Mutating a minibinder against an FHA domain-containing protein

The target is an FHA domain-containing protein from unclassified Bacillota.

Target sequence: MSEIRVCENCNHPNDINNLECENCGFDLSFVIPIDESELVKQVESSSNTVGTATVGSKNCNLCLVSIDGKVTIPIYNELVIGRDGVQKEYFEKSNYVSRKHAIFYIENGEVFVFDASTNGTFLNDMRLPKLTKSPIHSSDKITFADVSFEVHYANR

Starting binder: NNYMEAERELERLLREFEREPPEDKAPVLIKLVELIEDNPQLYERFMRRVEPYLTPYYKRYVRTILN

Co-folded model of the target and the binder:
Amino acid sequence: MSEIRVCENCNHPNDINNLECENCGFDLSFVIPIDESELVKQVESSSNTVGTATVGSKNCNLCLVSIDGKVTIPIYNELVIGRDGVQKEYFEKSNYVSRKHAIFYIENGEVFVFDASTNGTFLNDMRLPKLTKSPIHSSDKITFADVSFEVHYANR
Amino acid sequence: NNYMEAERELERLLREFEREPPEDKAPVLIKLVELIEDNPQLYERFMRRVEPYLTPYYKRYVRTILN
């Protein structure tokens, strides 16, 4: 079988007969099948992935560094930012950061942020739409309500 | 009492969620998920009512926060 459906949520390649993504459960009914050779082309066009064929790596080469320099948060798949998330003592000082404010997702080496807040997540001072993935890159500024971070490469 | 308040709020938010056009459902879903975090006994009623309207992005959000 040379045709597959690539999940729009996690980019996992699925058998054409799957109704839901085997990796994340995302509905595949409306995903247009592609040839498996197209998947190889996608991998080659992305930035250099280190040596493995493993799709869905939980790691990326990015971290969040607070503007005040006090915390550094490595970005990993399903990282939750908020008063109930990582570094909660830092975020608890804000009255405006939600308990589950934003979620980061990693798909094929690309990093996305998902706003789930009351008071907004801002990417380079632009308010993000809620529950929609927004790509982020090194040097971006991300503000969770009133708490600001820059995106940095973890090795730099 | 808190049980009756949570059930009343759930029904209010569910009706709002059902009424809102698709492009405006996200803020209501966020409020619903926050309510269910604080009232996990209401999960089944919440899920039964919202499931017909969940897009793949909404499903991912719900799973990340409530599972």
């Amino acid at each position: 079988m040379s045709e597959i459906r690539v999940c729009e949520n996690c980019n996992h390649p699925n058998d054409i007969n799957n109704l839901e993504c085997e990796n994340c459960g995302f509905d595949l009914s409306f995903v247009i099948p592609i040839d498996e050779s197209e998947l190889v082309k996608q991998v080659e066009s992305s930035s250099n992935t280190v040596g493995t064929a493993t799709v869905g790596s939980k790691n990326c080469n990015l971290c969040l560094v607070s503007i005040d320099g006090k915390v550094t948060i490595p970005i990993y798949n399903e990282l939750v930012i908020g008063r109930d998330g990582v570094q909660k003592e830092y975020f608890e000082k804000s009255n405006y950061v939600s308990r589950k404010h934003a979620i980061f997702y990693i798909e094929n080496g690309e990093v996305f942020v998902f706003d789930a807040s009351t008071n907004g997540t801002f990417l380079n001072d632009m308010r993000l739409p809620k529950l929609t993935k927004s790509p982020i890159h090194s040097s971006d500024k991300i503000t969770f309500a009133d708490v600001s971070f820059e995106v940095h490469y973890a090795n730099r | 009492n808190n049980y009756m308040e949570a059930e009343r709020e759930l029904e209010r938010l569910l009706r709002e969620f059902e009424r809102e056009p698709p492009e405006d459902k996200a803020p209501v879903l966020i409020k619903l998920v926050e309510l269910i975090e604080d009232n996990p006994q209401l999960y089944e009623r919440f899920m039964r009512r919202v499931e017909p309207y969940l897009t793949p992005y909404y499903k991912r959000y719900v799973r990340t926060i409530l599972n």

All structures and outcomes here are computational predictions, judged at the interface rather than measured.

Step 1. The starting binder is the first template, meaning the best design so far. On its helix 4, P56 has no steady target contact, while Y61 rests against target I103, A116 and L131. Does P56Y/Y61E impair binding?

Prediction: Yes, severely, and no reliable bound pose emerges. A charge in a nonpolar patch is a plausible cause, though the mutations are not tested separately.

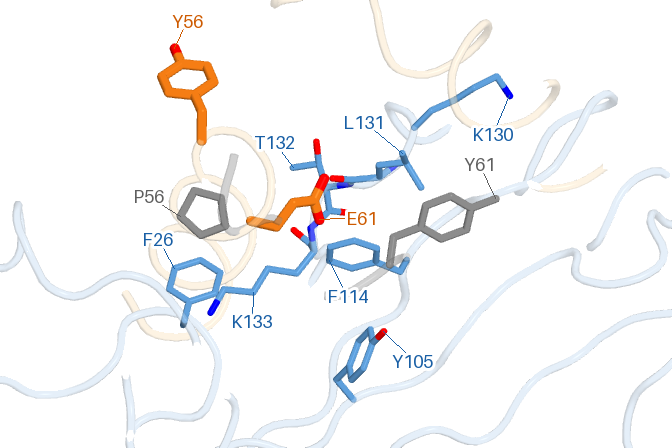
P56Y/Y61E overlaid on the template pose near target F114 and L131, with old side chains gray, new ones orange and target residues blue. In every panel, a dashed line is a polar contact in that particular model; the text counts only contacts that most of the models share.

Step 2. Binder R60, on helix 4, touches target Y105, hydrogen-bonds to target N9 and forms a salt bridge with target E107. How would the binder fare with R60H?

Prediction: Likely far worse than the template, with its placement uncertain. Histidine, short, rigid and mostly uncharged, may be unable to reach polar partners here.

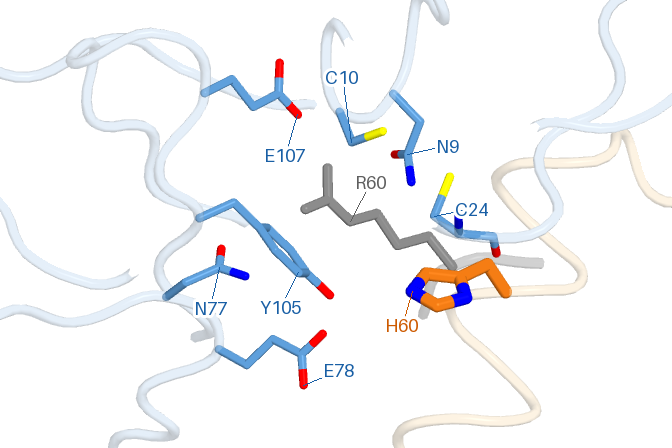
R60H overlaid on the template pose near target N9, Y105 and E107.

Step 3. Binder E37, on helix 2, pairs with target K100, and binder R60 still meets target N9, Y105 and E107. Is E37D/R60Q likely to harm binding?

Prediction: No, it is likely very beneficial, and this becomes the template. D37 keeps the salt bridge despite the like charge of target D84 nearby. Q60 lies against target Y105 and hydrogen-bonds to target E107 and K133. Binder Y57, Y61 and T64 pick up target T132, F114 and E78 respectively, while binder A26 loses target K130. Helix 4 may sit more snugly, but neither mutation can claim the gain alone.

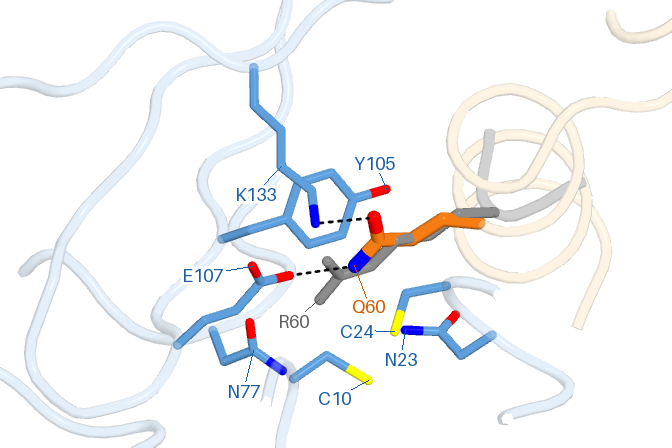
R60Q with target Y105, E107 and K133.

Step 4. On helix 4, binder Y58 touches target L131, and binder I65 touches target K100 and I103. Is binding gained or reduced with Y58N/I65L?

Prediction: Greatly reduced, with no dependable pose. Asparagine offers less nonpolar surface and leucine branches differently, so either could disturb the packing.

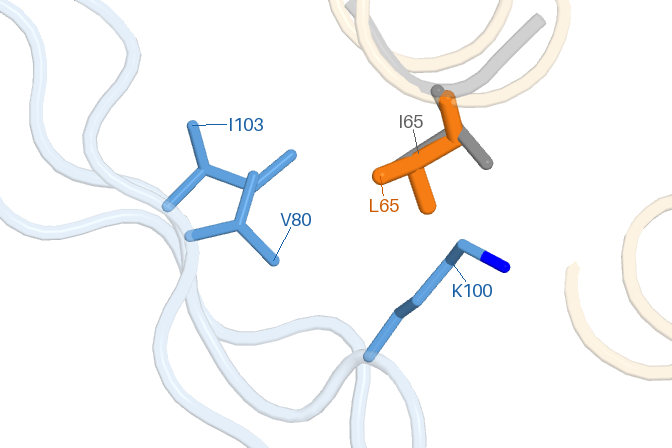
I65L with target V80, K100 and I103.

Step 5. Neither binder D24, on helix 2, nor binder N39, in a loop, touches the target steadily. Does D24G/N39Y impair binding?

Prediction: No, it improves modelled binding, and both mutations join the template. Neither new residue makes a steady target contact, so the contacts do not explain the gain.

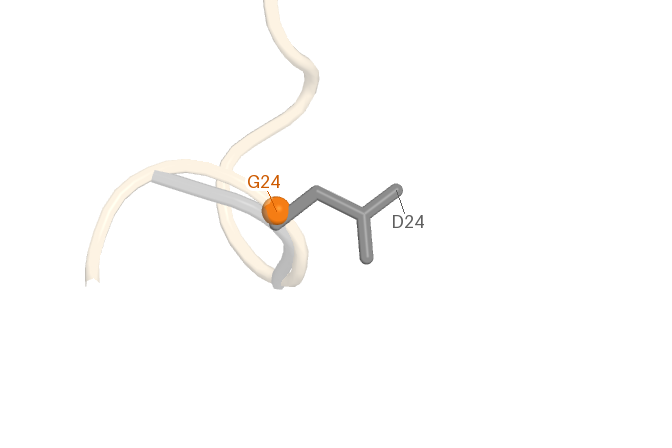
D24G, with the old binder overlaid on the new pose and no target residue close enough to draw.

Step 6. On helix 2, binder A26 sits against target L131, and binder E34 just grazes target R99. Were the binder to carry A26S/E34R, how would it fare?

Prediction: Likely much worse than the template. No trustworthy pose is found. Arginine may be repelled by target R99, or serine may be too polar for its leucine neighbor.

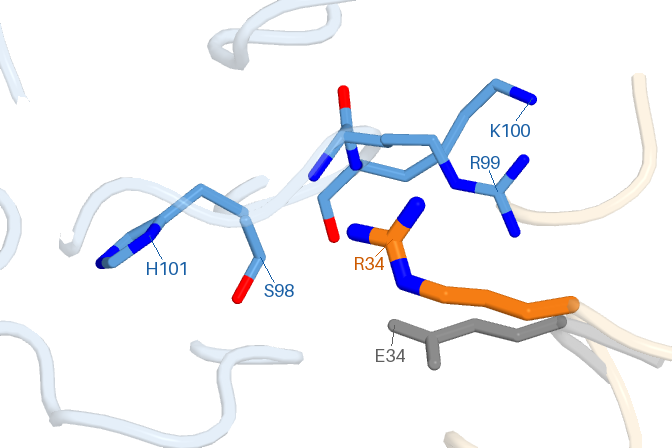
E34R overlaid on the template pose near target R99 and K100.

Step 7. Binder K59, on helix 4, has no steady target partner, whereas binder Y61 now covers target I103, F114, A116 and L131. Is K59S/Y61V likely to be harmful?

Prediction: Yes, likely very harmful, leaving the binding mode unresolved. Valine is probably too small to span that patch, although K59S may contribute.

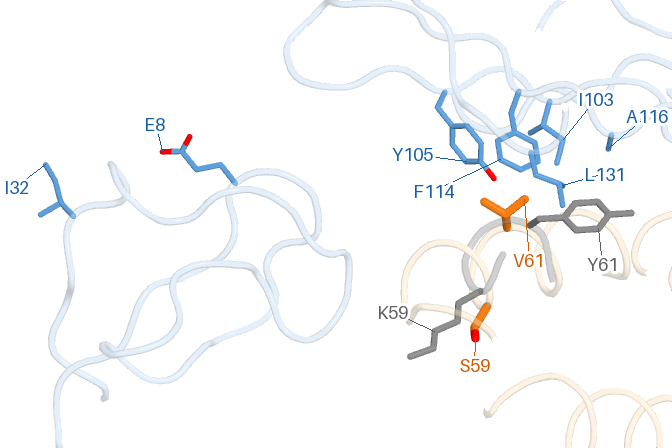
K59S/Y61V with target I103, F114, A116 and L131.

Step 8. Binder L29, on helix 2, touches target L131, while binder Q60 meets target Y105 and hydrogen-bonds to target K133. Is binding gained or reduced with L29Y/Q60R?

Prediction: Sharply reduced, and the binder cannot be placed reliably. Restoring arginine may undo part of the gain from step 3, and tyrosine may crowd target L131.

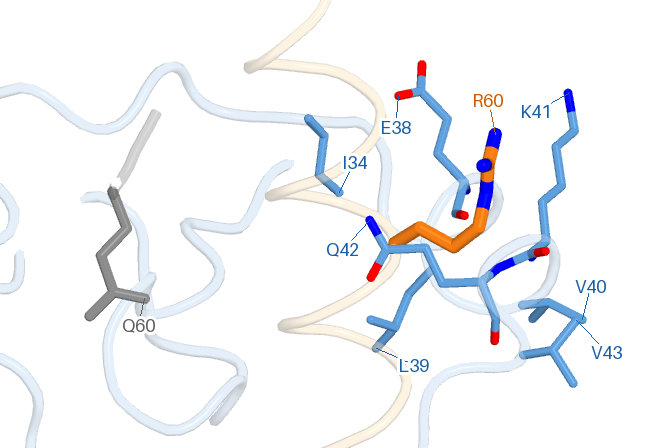
Q60R overlaid on the template pose, with target residues including E38, L39 and V40.

Step 9. The ring of binder Y61 lies against target I103, F114, A116 and L131. Does Y61F, which removes only its hydroxyl, impair binding?

Prediction: Yes, computed binding is greatly impaired. F61 touches the same residues, so the contacts do not account for the loss. The hydroxyl appears to matter, though no partner for it is evident.

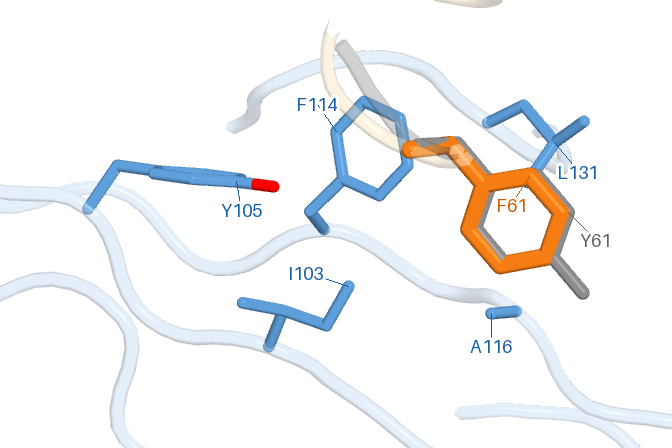
Y61F with target I103, F114, A116 and L131.

Step 10. Binder A26 touches target L131, and binder P56 makes no lasting target contact. How would A26I/P56D fare against the template?

Prediction: Likely far worse, without a convincing pose. Isoleucine may be too bulky for alanine's place, or losing proline may alter helix 4.

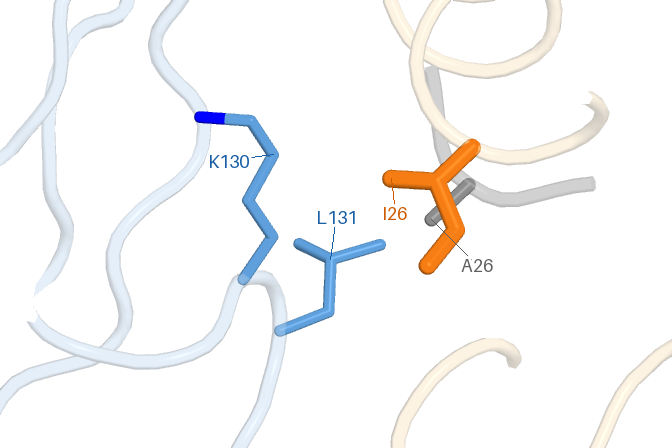
A26I with target K130 and L131.

Step 11. Binder I30, on helix 2, nestles against target A116, K130 and L131. Binder Y57, on helix 4, meets target F114, T132 and K133. Is I30D/Y57S likely to harm binding?

Prediction: Yes, likely by a wide margin, and the pose becomes uncertain. Burying aspartate at position 30 could be costly, but its effect is not isolated.

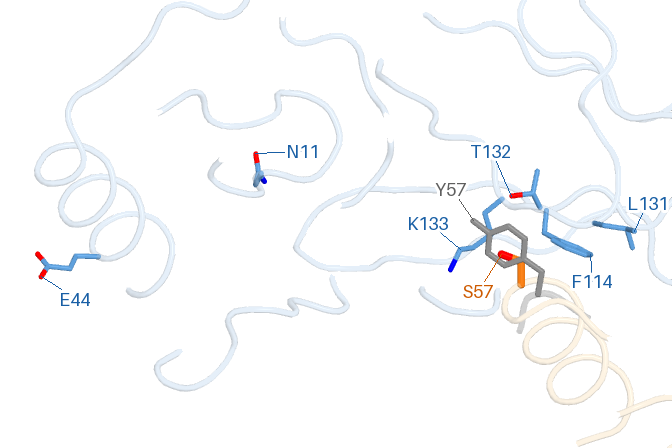
Y57S with target F114, T132 and K133.

Step 12. The template retains Y57, against target F114, T132 and K133. Is binding gained or reduced with Y57D?

Prediction: Gained, and the mutation is carried forward. D57 touches only target F114, while binder I65 now also reaches target V80. A smaller residue at position 57 may let helix 4 settle better. This also points toward I30D as the larger problem in step 11.

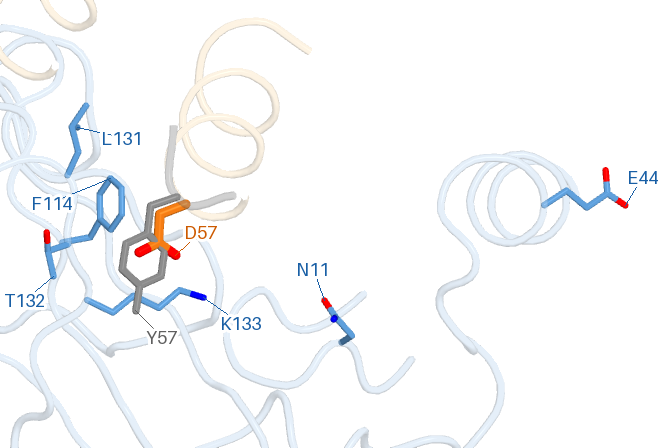
Y57D with target F114, T132 and K133.

Step 13. Binder I30 contacts target A116, K130 and L131, and binder Q60 contacts target Y105 and K133. Does I30N/Q60M impair binding?

Prediction: Yes, heavily, with no well-defined complex. Asparagine brings polarity to a packing site and methionine gives up glutamine's hydrogen-bonding amide, so either could be responsible.

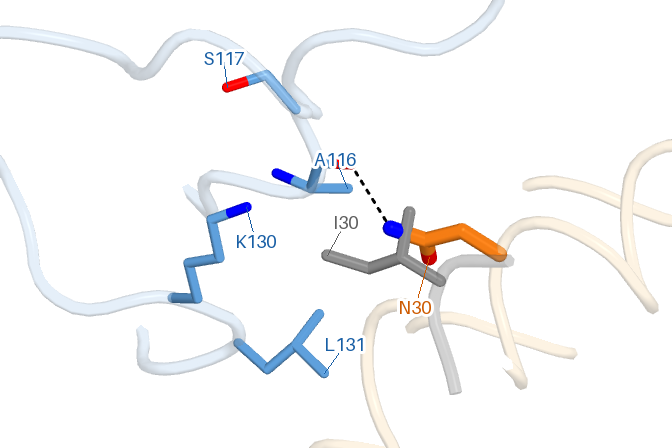
I30N with target A116, K130 and L131.

Step 14. Binder L29 and Y58 both lean on target L131. Were the binder to carry L29Y/Y58R, how would it fare?

Prediction: Likely much worse than the template. Both new residues still touch target L131, but the pose moves and binder D57 loses target F114. Reshaping the surface around that leucine may push the binder out of position.

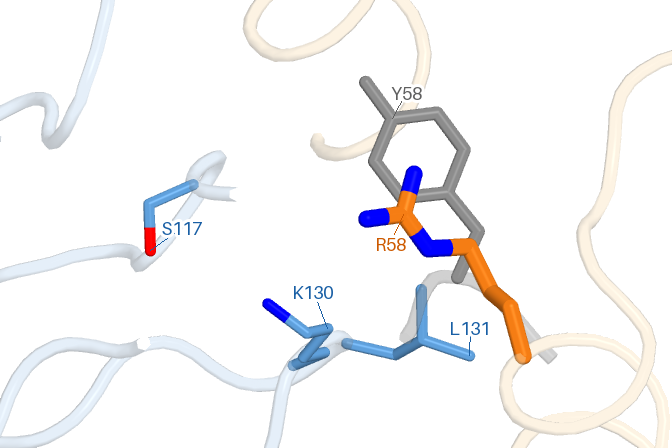
Y58R near target S117, K130 and L131, with the old binder overlaid on the new pose.

Step 15. Binder D57 rests on target F114. Is D57I likely to be harmful?

Prediction: No, likely neutral, and the template keeps D57. I57 makes the same contact, which suggests that step 12 owed more to removing the bulky tyrosine than to adding a charge.

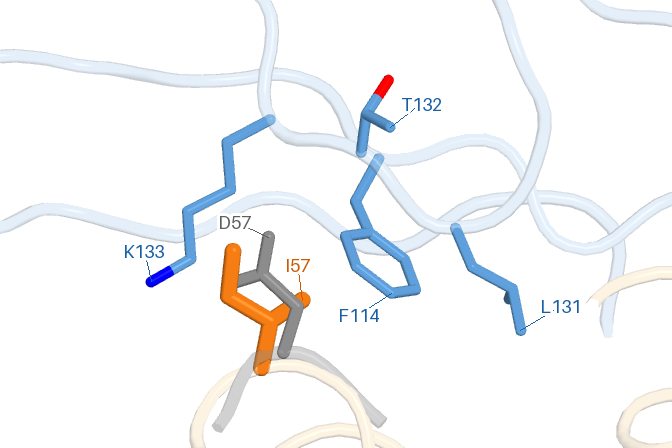
D57I with target F114, T132 and K133.

Step 16. Binder Y61 covers target I103, F114, A116 and L131, while binder I65 meets target V80, K100 and I103. Is binding gained or reduced with Y61F/I65L?

Prediction: Greatly reduced, although both positions keep their partners. Y61F alone gives a large loss in step 9, so it may suffice here, leaving the effect of I65L unknown.

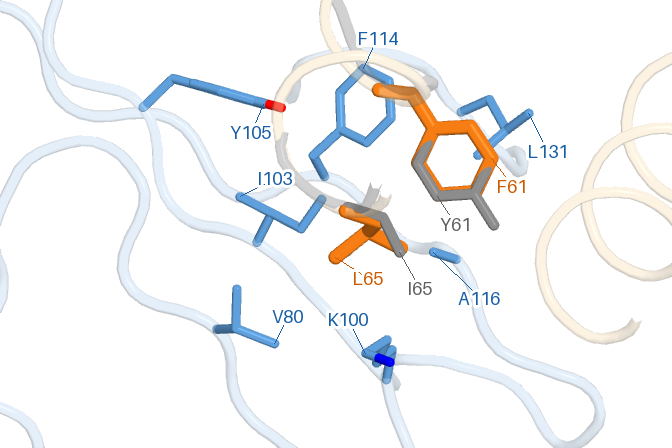
Y61F/I65L with target V80, I103, F114 and L131.

Step 17. In the current template, A26 touches target K130 and L131, and binder Q60 engages target Y105 and K133. Does A26L/Q60N impair binding?

Prediction: Yes, severely, and no credible pose remains. Leucine may overfill a tight spot, and the shorter asparagine may fall short of target K133.

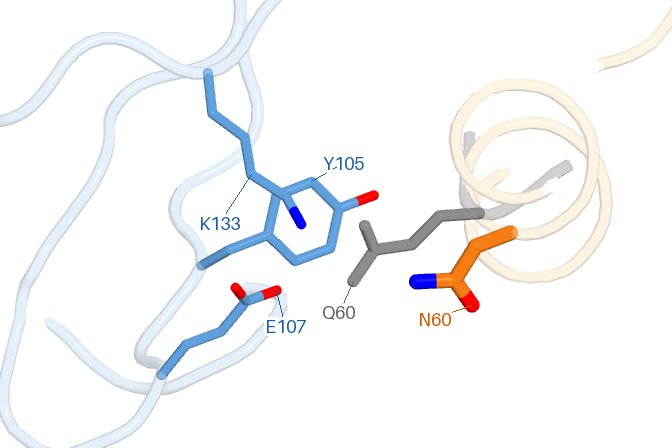
Q60N overlaid on the template pose near target Y105, E107 and K133.

Step 18. Binder G24 has no steady target contact. How would the binder fare with G24D, restoring the starting residue?

Prediction: Likely on par with the template, which keeps G24. D24 also lacks a steady contact. This suggests that N39Y supplied the gain in step 5, perhaps by acting on the binder's own structure.

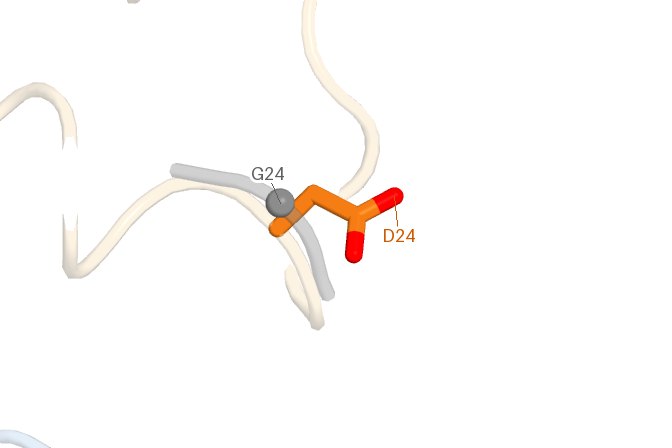
G24D, with no target residue close enough to draw.

The best design comes from step 12, carries D24G/E37D/N39Y/Y57D/R60Q, and is predicted to bind far better than the start, with a confidently modelled interface.

Final binder: NNYMEAERELERLLREFEREPPEGKAPVLIKLVELIDDYPQLYERFMRRVEPYLTPDYKQYVRTILN

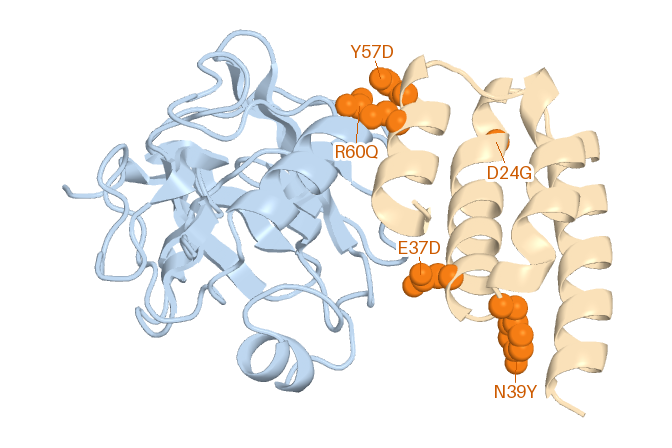
The final complex, with the target pale blue, the binder pale orange and side chains that differ from the start as orange spheres.

The predictions favor a binder whose helices 2 and 4 cover target I103, F114, A116 and L131. The clearest preference is for tyrosine at binder position 61, where even phenylalanine fares much worse. Around it, the favored binder keeps a small A26, nonpolar L29, I30 and I65, and aromatic Y58, although these are only mutated in pairs. Binder P27 and T64 also touch the target but are never varied.

At the polar edge, the predictions favor binder D37 and Q60 together, facing target K100 and K133 respectively, while the unchanged binder D38 pairs with target R99. Binder position 57 does about equally well with aspartate or isoleucine, both smaller than the original tyrosine, and binder Y39 seems useful without steady target contact. The main thing to avoid is replacing binder Y61, along with putting histidine at binder position 60. With less certainty, the predictions also disfavor added bulk at binder positions 26 and 29, polar replacements at 30 and 58, and a positive charge at 34.